The target is a helix-turn-helix domain-containing protein from Cyanobacteriota, and the binder is a 63-residue minibinder.

Target sequence: MAGVCKIEITETVPELKTLLNGQKTASGFQKIQALYLFKIGQVSTVKELAVTLGVNRITVQRWLRQYRKEGLSGLLQVKQSGGRKPAIPPAARDGLQKRLNDPDNGFQSYGEIQKWLKEEYDINASYKAVYSTVRYQLKGKLTKNK

Starting binder, the first template: MSEEVRREFERAVEEYIRAGFSDEDARYQLRYAVRKMEKEGRSDAEILRALEAQIRFARSPAQ

The predicted pose of the binder on its target:
């Protein structure tokens, strides 16, 4: 069958279920969910997985490459992989800009933005990177003076 | 979000809870996926298909 993904997943179904319950980020959850879905045979292609999780195929291909190379530690690594990417990628920056423009749902500190970026985008941005991006690249202010 | 998507979202949440996730965790994970699909301009039919797949995931046996 064309397009069937051949990947050997060494974790057992119960182990994957335990890992799912332990994920603290949506990105980490989706990565383990991807392995689980392949393991139980609910999906057999990258396209099927991408549809199920609402992610693009290129992202899924990258996850599988990371898993094949270094197993779970490679897959769950939160650091940027490969070349020099911006500390806050365009998609996360756009979401951050939208939140900063929302007068009813802003941020009260740069630390809160760090937490939000980790939780929503699986990005470990330093305080300095967050401060620089918000202060000098985006419009909007923190809402600490309400 | 259309009423049909909202209804299917709530069904998926119920199945996640039945599978052992807290209400808060279930809603967080499922909302994250739906929001990404909405931002990508996916149709309601595609979102419903993904939610049905999420329900099947939640119903899969553990052992």
């Amino acid at each position: 069958m064309a397009g069937v993904c051949k990947i050997e997943i060494t974790e057992t179904v119960p182990e994957l279920k335990t890992l799912l319950n332990g994920q603290k980020t949506a990105s980490g959850f989706q990565k383990i969910q991807a392995l689980y879905l392949f393991k139980i045979g609910q999906v057999s292609t990258v396209k099927e997985l991408a549809v199920t999780l609402g992610v693009n195929r290129i992202t899924v291909q990258r996850w599988l490459r990371q898993y094949r190379k270094e197993g779970l530690s490679g897959l769950l690594q939160v650091k940027q992989s490969g070349g020099r990417k911006p500390a806050i990628p365009p998609a996360a920056r756009d979401g951050l800009q939208k939140r900063l423009n929302d007068p009813d749902n802003g941020f009260q500190s740069y630390g809160e933005i760090q937490k939000w970026l980790k939780e929503e985008y699986d990005i470990n941005a330093s305080y300095k990177a967050v401060y620089s991006t918000v202060r000098y690249q985006l419009k909007g202010k923190l809402t600490k003076n309400k | 979000m259309s009423e049909e998507v909202r209804r299917e979202f709530e069904r998926a949440v119920e199945e996640y809870i039945r599978a052992g996730f807290s209400d808060e965790d279930a809603r967080y994970q499922l909302r994250y996926a739906v929001r990404k699909m909405e931002k990508e301009g996916r149709s309601d039919a595609e979102i419903l298909r993904a939610l049905e797949a999420q329900i099947r995931f939640a119903r899969s046996p553990a052992q």

Every structure and every outcome below is computed, not measured: the effect of each edit is read from how a structure prediction model judges the interface.

With A53G/S60A in place, predicted binding to the target is stronger than for the template. Both positions are on the binder's helix 3. A53 packs on the target's T52 and makes a backbone hydrogen bond to Q42; G53 keeps that bond and gives up the packing. S60 packs on Y36 and hydrogen-bonds to it, while A60 only grazes Y36 and I40. The contacts shrink rather than grow, so they don't explain the gain, and the two edits can't be separated. Both carry forward into the new template.

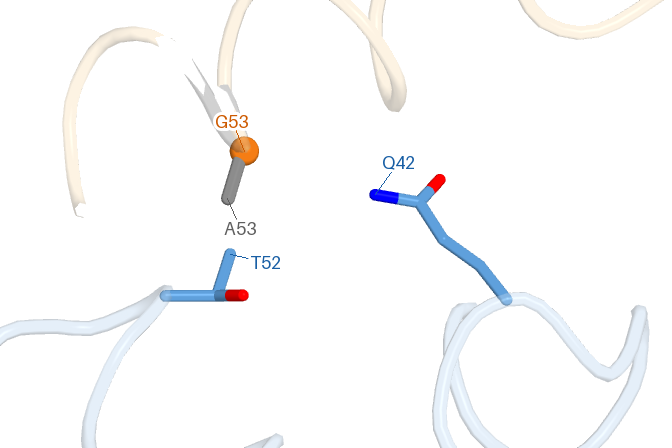
A53G near target residues Q42 and T52, with the old side chain in gray, the new one in orange, the target's residues in blue, and the old binder laid onto the new pose. These views use one predicted model apiece and draw its polar contacts as dashes; the text follows the consensus of the predictions, so the two can differ.

Taken together, Y32N/A60V make a variant that may well bind the target less tightly than the template, by prediction. Y32, on helix 2, packs on the target's A26 and Q30; N32 reaches only A26. On helix 3, A60 just grazes Y36 and I40, while V60 packs on I40. One plausible reason for the loss is that asparagine, smaller and not aromatic, covers less of the target than tyrosine, but V60 may contribute too. The template stays as it was.

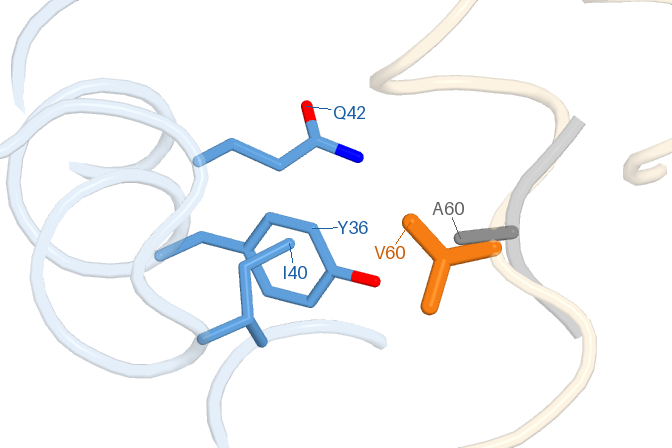
A60V beside target residues Y36, I40 and Q42.

What Q29N/R31L does, basically, is boost predicted binding. Both residues are on helix 2. Q29 packs on the target's F29, and so does the shorter N29. Position 31 has no steady target contact before or after, though the edit there swaps a positive charge for a greasy side chain. Nothing in the contacts accounts for the improvement, and neither edit can claim it alone. Both join the template.

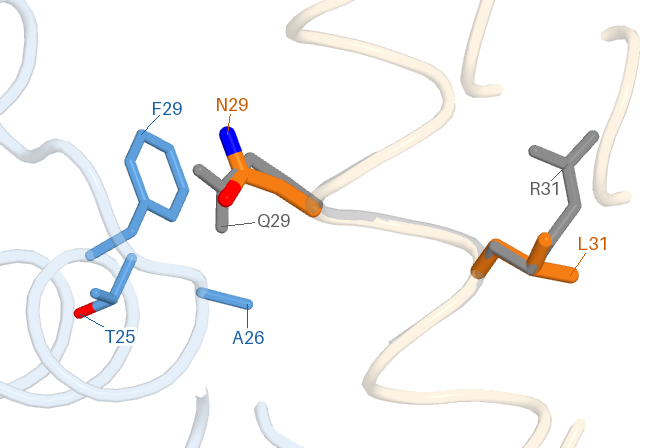
Q29N and R31L near target residues T25, A26 and F29, with the old binder laid onto the new pose.

Assessed K39E/F57Y; the binder is predicted to underperform the template by a wide margin. K39, on helix 2, has no steady target contact. F57, on helix 3, packs on the target's L20, F29, Q33, Y36 and L37, a largely nonpolar and aromatic surface. In the variant neither new residue is placed with confidence, so there are no new contacts to compare. The hydroxyl that tyrosine adds may sit poorly in such greasy surroundings, but K39E also reverses a charge, and the pair isn't split. The template keeps K39 and F57.

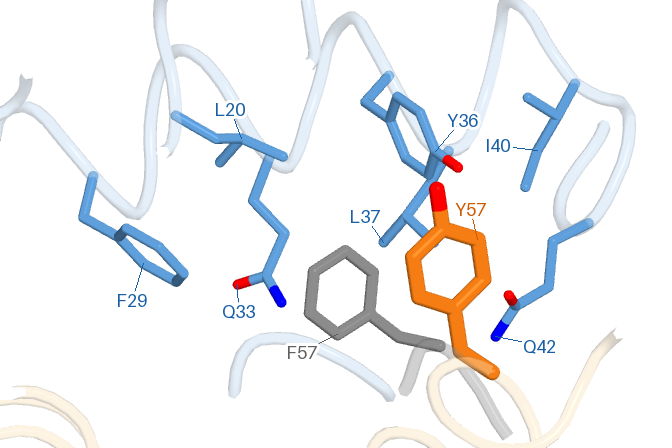
F57Y and target residues L20, F29, Q33, Y36, L37, I40 and Q42, with the variant laid onto the earlier design's pose.

With Y16I/A50G in place, binding to the target is predicted to be far weaker than for the template. Y16, on helix 1, packs on the target's F29 and hydrogen-bonds to Q33; I16 has no steady contact at all. A50, on helix 3, lightly touches V51, T52 and G54, and G50 still touches the first two. F21 gains packing on L20, while Y28 loses T25. The likeliest reason is at position 16, since isoleucine has neither an aromatic ring nor a polar group to replace what tyrosine offers, though A50G is not ruled out. Neither edit is kept.

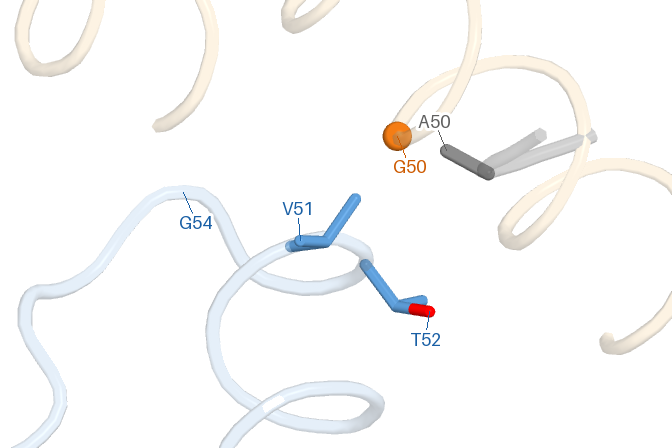
A50G near target residues V51, T52 and G54.

Taken alone, the P61M variant may well bind the target more tightly than the template, by prediction. P61 sits near the end of helix 3 and only grazes the target's K17 and Y36. M61 packs on K17, L20 and Y36, and its backbone hydrogen-bonds to K17 and Y36. Around it, F21 gains packing on L20 and A60 gains a backbone hydrogen bond to Y36, while the Q54 side chain loses its bond to the backbone of T52. The long, nonpolar methionine probably helps by covering surface that proline leaves open. This is a single edit, so the gain belongs to it, and M61 enters the template.

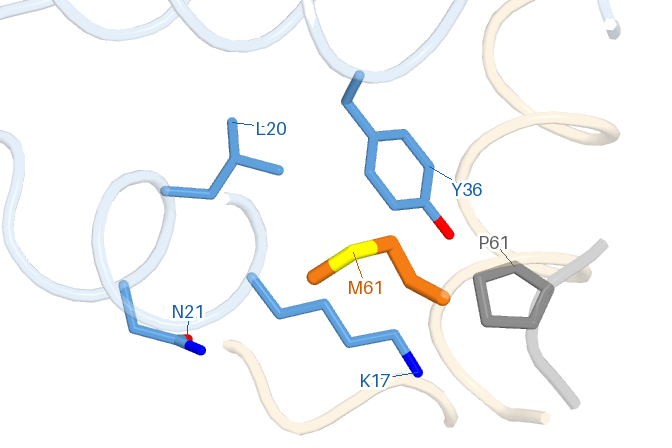
P61M among target residues K17, L20, N21 and Y36.

What E40L/R42Y does, basically, is leave predicted binding about as it was. E40, at the end of helix 2, lightly touches the target's G54, and L40 does the same. R42, in the loop that follows, brushes G54, V55 and N56; Y42 packs on G54 instead. The trade looks even, which fits a spot at the margin of the interface. The template is unchanged.

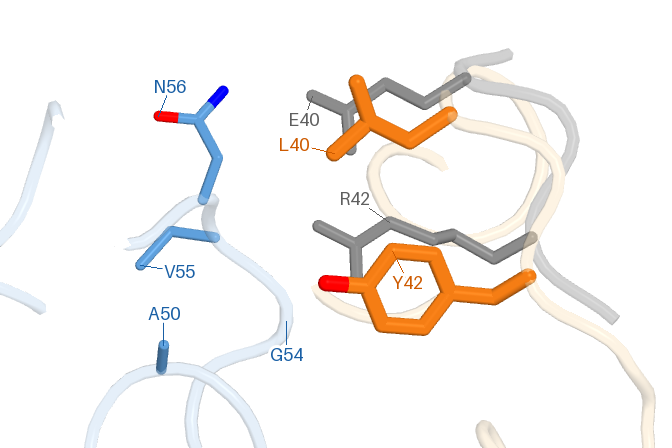
E40L and R42Y near target residues A50, G54, V55 and N56.

Assessed Q54M; the binder is predicted to perform about like the template. Q54, on helix 3, hydrogen-bonds to the target's Q33. M54 can't make that bond with its nonpolar side chain, and packs on L53 instead. A polar contact is exchanged for a greasy one, and the two seem to balance. Q54 stays.

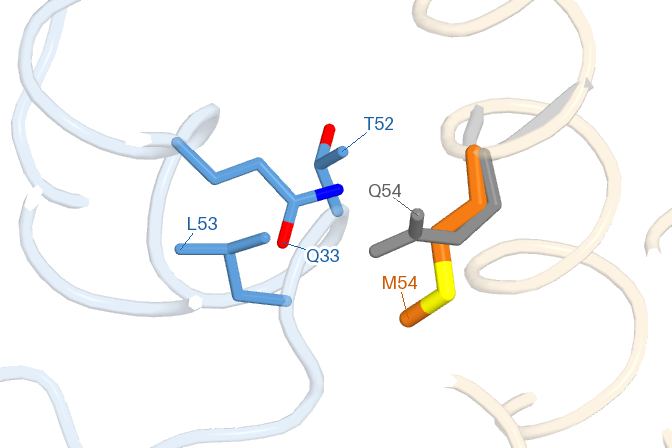
Q54M near target residues Q33, T52 and L53, with the old binder laid onto the new pose.

With N29H in place, predicted binding to the target is about the same as for the template. N29 packs on the target's F29, and H29 does too, ring and all. R42 gains packing on G54. The main contact survives the edit, which probably explains why so little changes. N29 stays.

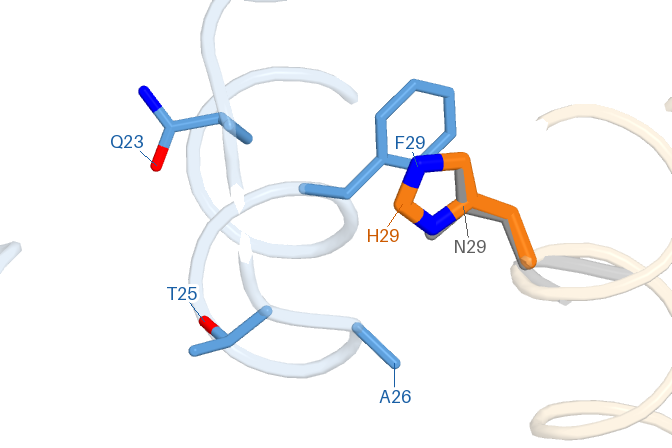
N29H near target residues Q23, T25, A26 and F29.

Taken together, E40M/F57N make a variant that may well bind the target much less tightly than the template, by prediction. M40 packs on the target's V55, where E40 only touches G54. N57 keeps Y36 and L37 but loses L20, F29 and Q33, along with the backbone hydrogen bond to Q42. The damage spreads: Y16 no longer packs on F29, and the backbone bonds from G53 to Q42 and from A60 to Y36 disappear. K36 packing on V55 and a backbone bond from R56 to Q42 don't make up for it. A small polar side chain is a poor stand-in for phenylalanine on this greasy surface, which is the likely cause, though M40 is not tested separately. The template keeps E40 and F57.

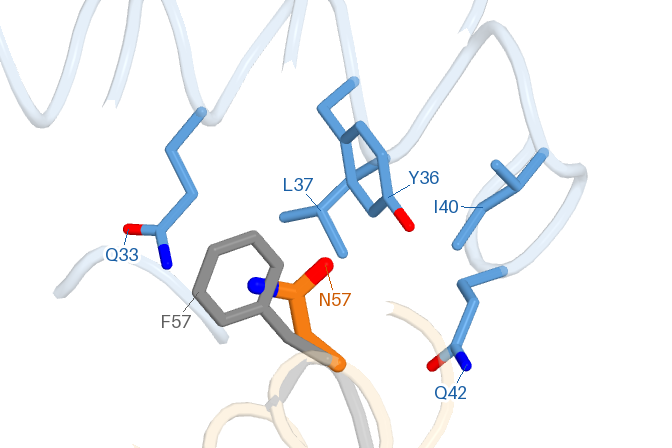
F57N near target residues Q33, Y36, L37, I40 and Q42, with the old binder laid onto the new pose.

What E40L/A60R does, basically, is leave predicted binding about where it was. L40 lightly touches the target's G54 and N56. A60 packs on Y36 and bonds to it through its backbone; R60 keeps the backbone bond, shifts its packing to I40, and adds a side-chain hydrogen bond to the backbone of I40. K36 also gains V55, and Q54 regains the backbone of T52. These extra contacts bring no clear predicted benefit, and nothing in them shows why. Neither edit is carried forward.

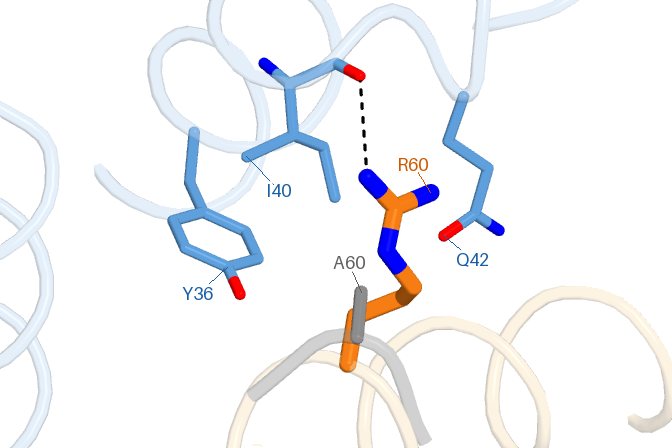
A60R near target residues Y36, I40 and Q42.

Assessed A33P; the binder is predicted to perform about like the template. A33, on helix 2, lightly touches the target's Q30 and L53, and P33 touches the same two. Proline often disturbs a helix, but no such cost shows in the prediction. A33 stays.

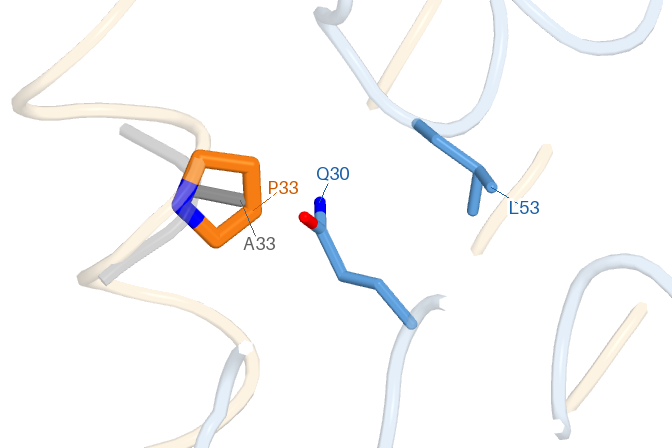
A33P near target residues Q30 and L53.

With N29L in place, predicted binding to the target is about the same as for the template. L29 still packs on the target's F29 and adds A26. Q54 gains a side-chain bond to the backbone of T52, while F21 loses L20. The gains and the loss may roughly cancel. N29 stays.

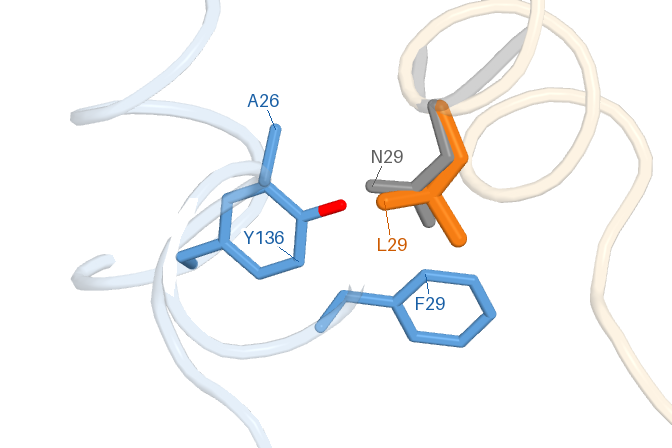
N29L near target residues A26, F29 and Y136, with the old binder laid onto the new pose.

Taken alone, the A33V variant may well bind the target as tightly as the template, by prediction. V33 is bulkier than A33 but lightly touches the same Q30 and L53. Q54 again gains the backbone of T52, with no visible payoff. The added bulk apparently finds no new surface to cover. A33 stays.

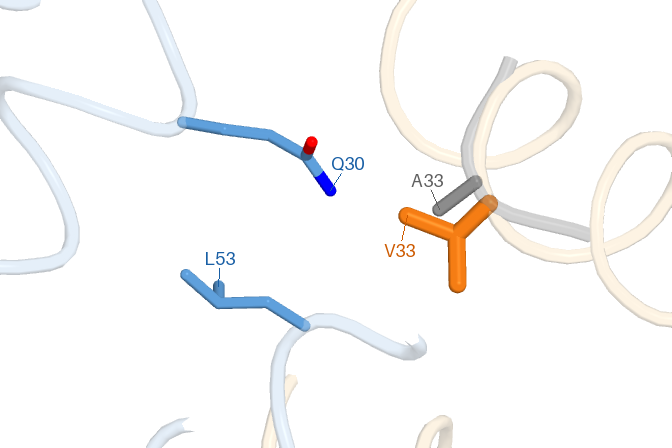
A33V near target residues Q30 and L53.

What Y28W/M61Q does, basically, is reduce predicted binding. Y28, on helix 2, packs on the target's T25 and A26; W28, although larger, only grazes A26. Q61 keeps the backbone bonds to K17 and Y36 and the packing on K17, but loses the packing on L20 and Y36. F21 also loses L20, and A60 loses its backbone bond to Y36, while Q54 gains the backbone of T52. Less packing at both edited positions is the plausible reason, and the two shares can't be told apart. The template keeps Y28 and M61.

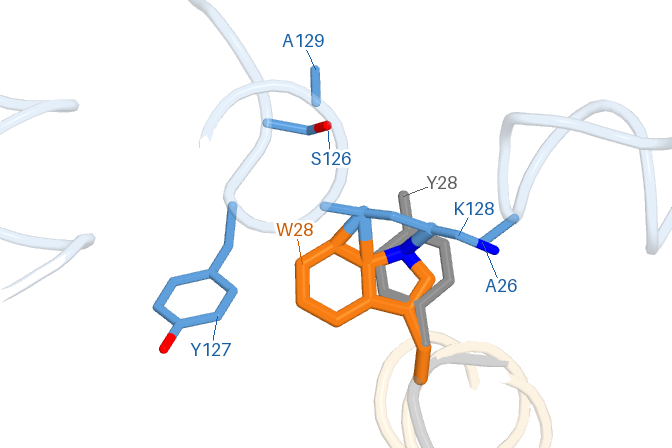
Y28W near target residues A26, S126, Y127, K128 and A129, with the old binder laid onto the new pose.

Assessed E40Q; the binder is predicted to perform about like the template. E40 lightly touches the target's G54, and so does Q40. The edit removes a negative charge, which seems to matter little at so slight a contact. E40 stays.

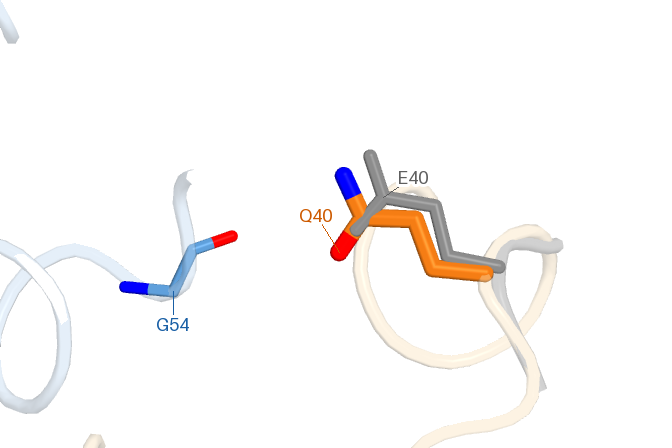
E40Q near target residue G54.

The best design overall is therefore the template that took in P61M. It carries Q29N, R31L, A53G, S60A and P61M, and its predicted binding is far stronger than that of the starting binder.

Final binder: MSEEVRREFERAVEEYIRAGFSDEDARYNLLYAVRKMEKEGRSDAEILRALEGQIRFARAMAQ

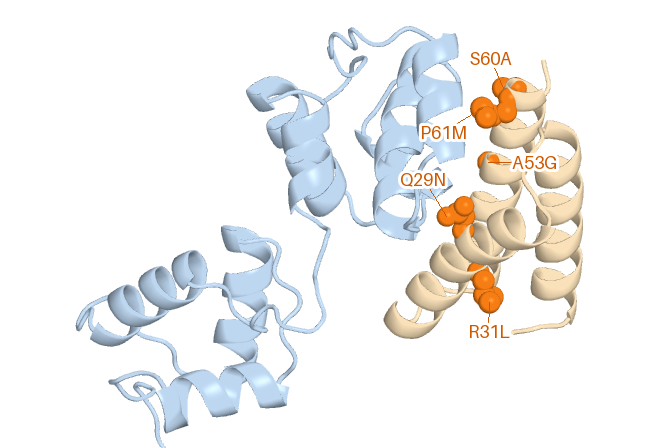
The whole final complex, with the target in pale blue, the binder in pale orange, and the side chains that differ from the start as orange spheres.

What this target wants, as far as the predictions favor anything, is a nonpolar and aromatic core with a few polar contacts around it. F57 is at the center, against L20, F29, Q33, Y36 and L37. Both variants that replace it, with tyrosine or asparagine, fall far behind, though each carries a second edit. Y16 looks worth keeping for its ring on F29 and its bond to Q33, with the same caution because A50G came along. M61 has the clearest support: a long, nonpolar side chain there reaches K17, L20 and Y36, and going to glutamine, together with Y28W, loses ground. Y28 and Y32 are best left as tyrosines for now, since their replacements lose contacts in weaker variants, but neither is tested alone.

Elsewhere there is room. Position 29 accepts asparagine, histidine or leucine while still packing on F29. Position 33 tolerates proline or valine, position 54 tolerates methionine, and position 40 tolerates glutamine. At position 60, alanine serves well; arginine holds level alongside E40L, and valine appears only in a weaker pair. The things to avoid are polar replacements in the core around F57, edits that strip packing from Y16 or M61, and the assumption that more contacts always mean stronger predicted binding.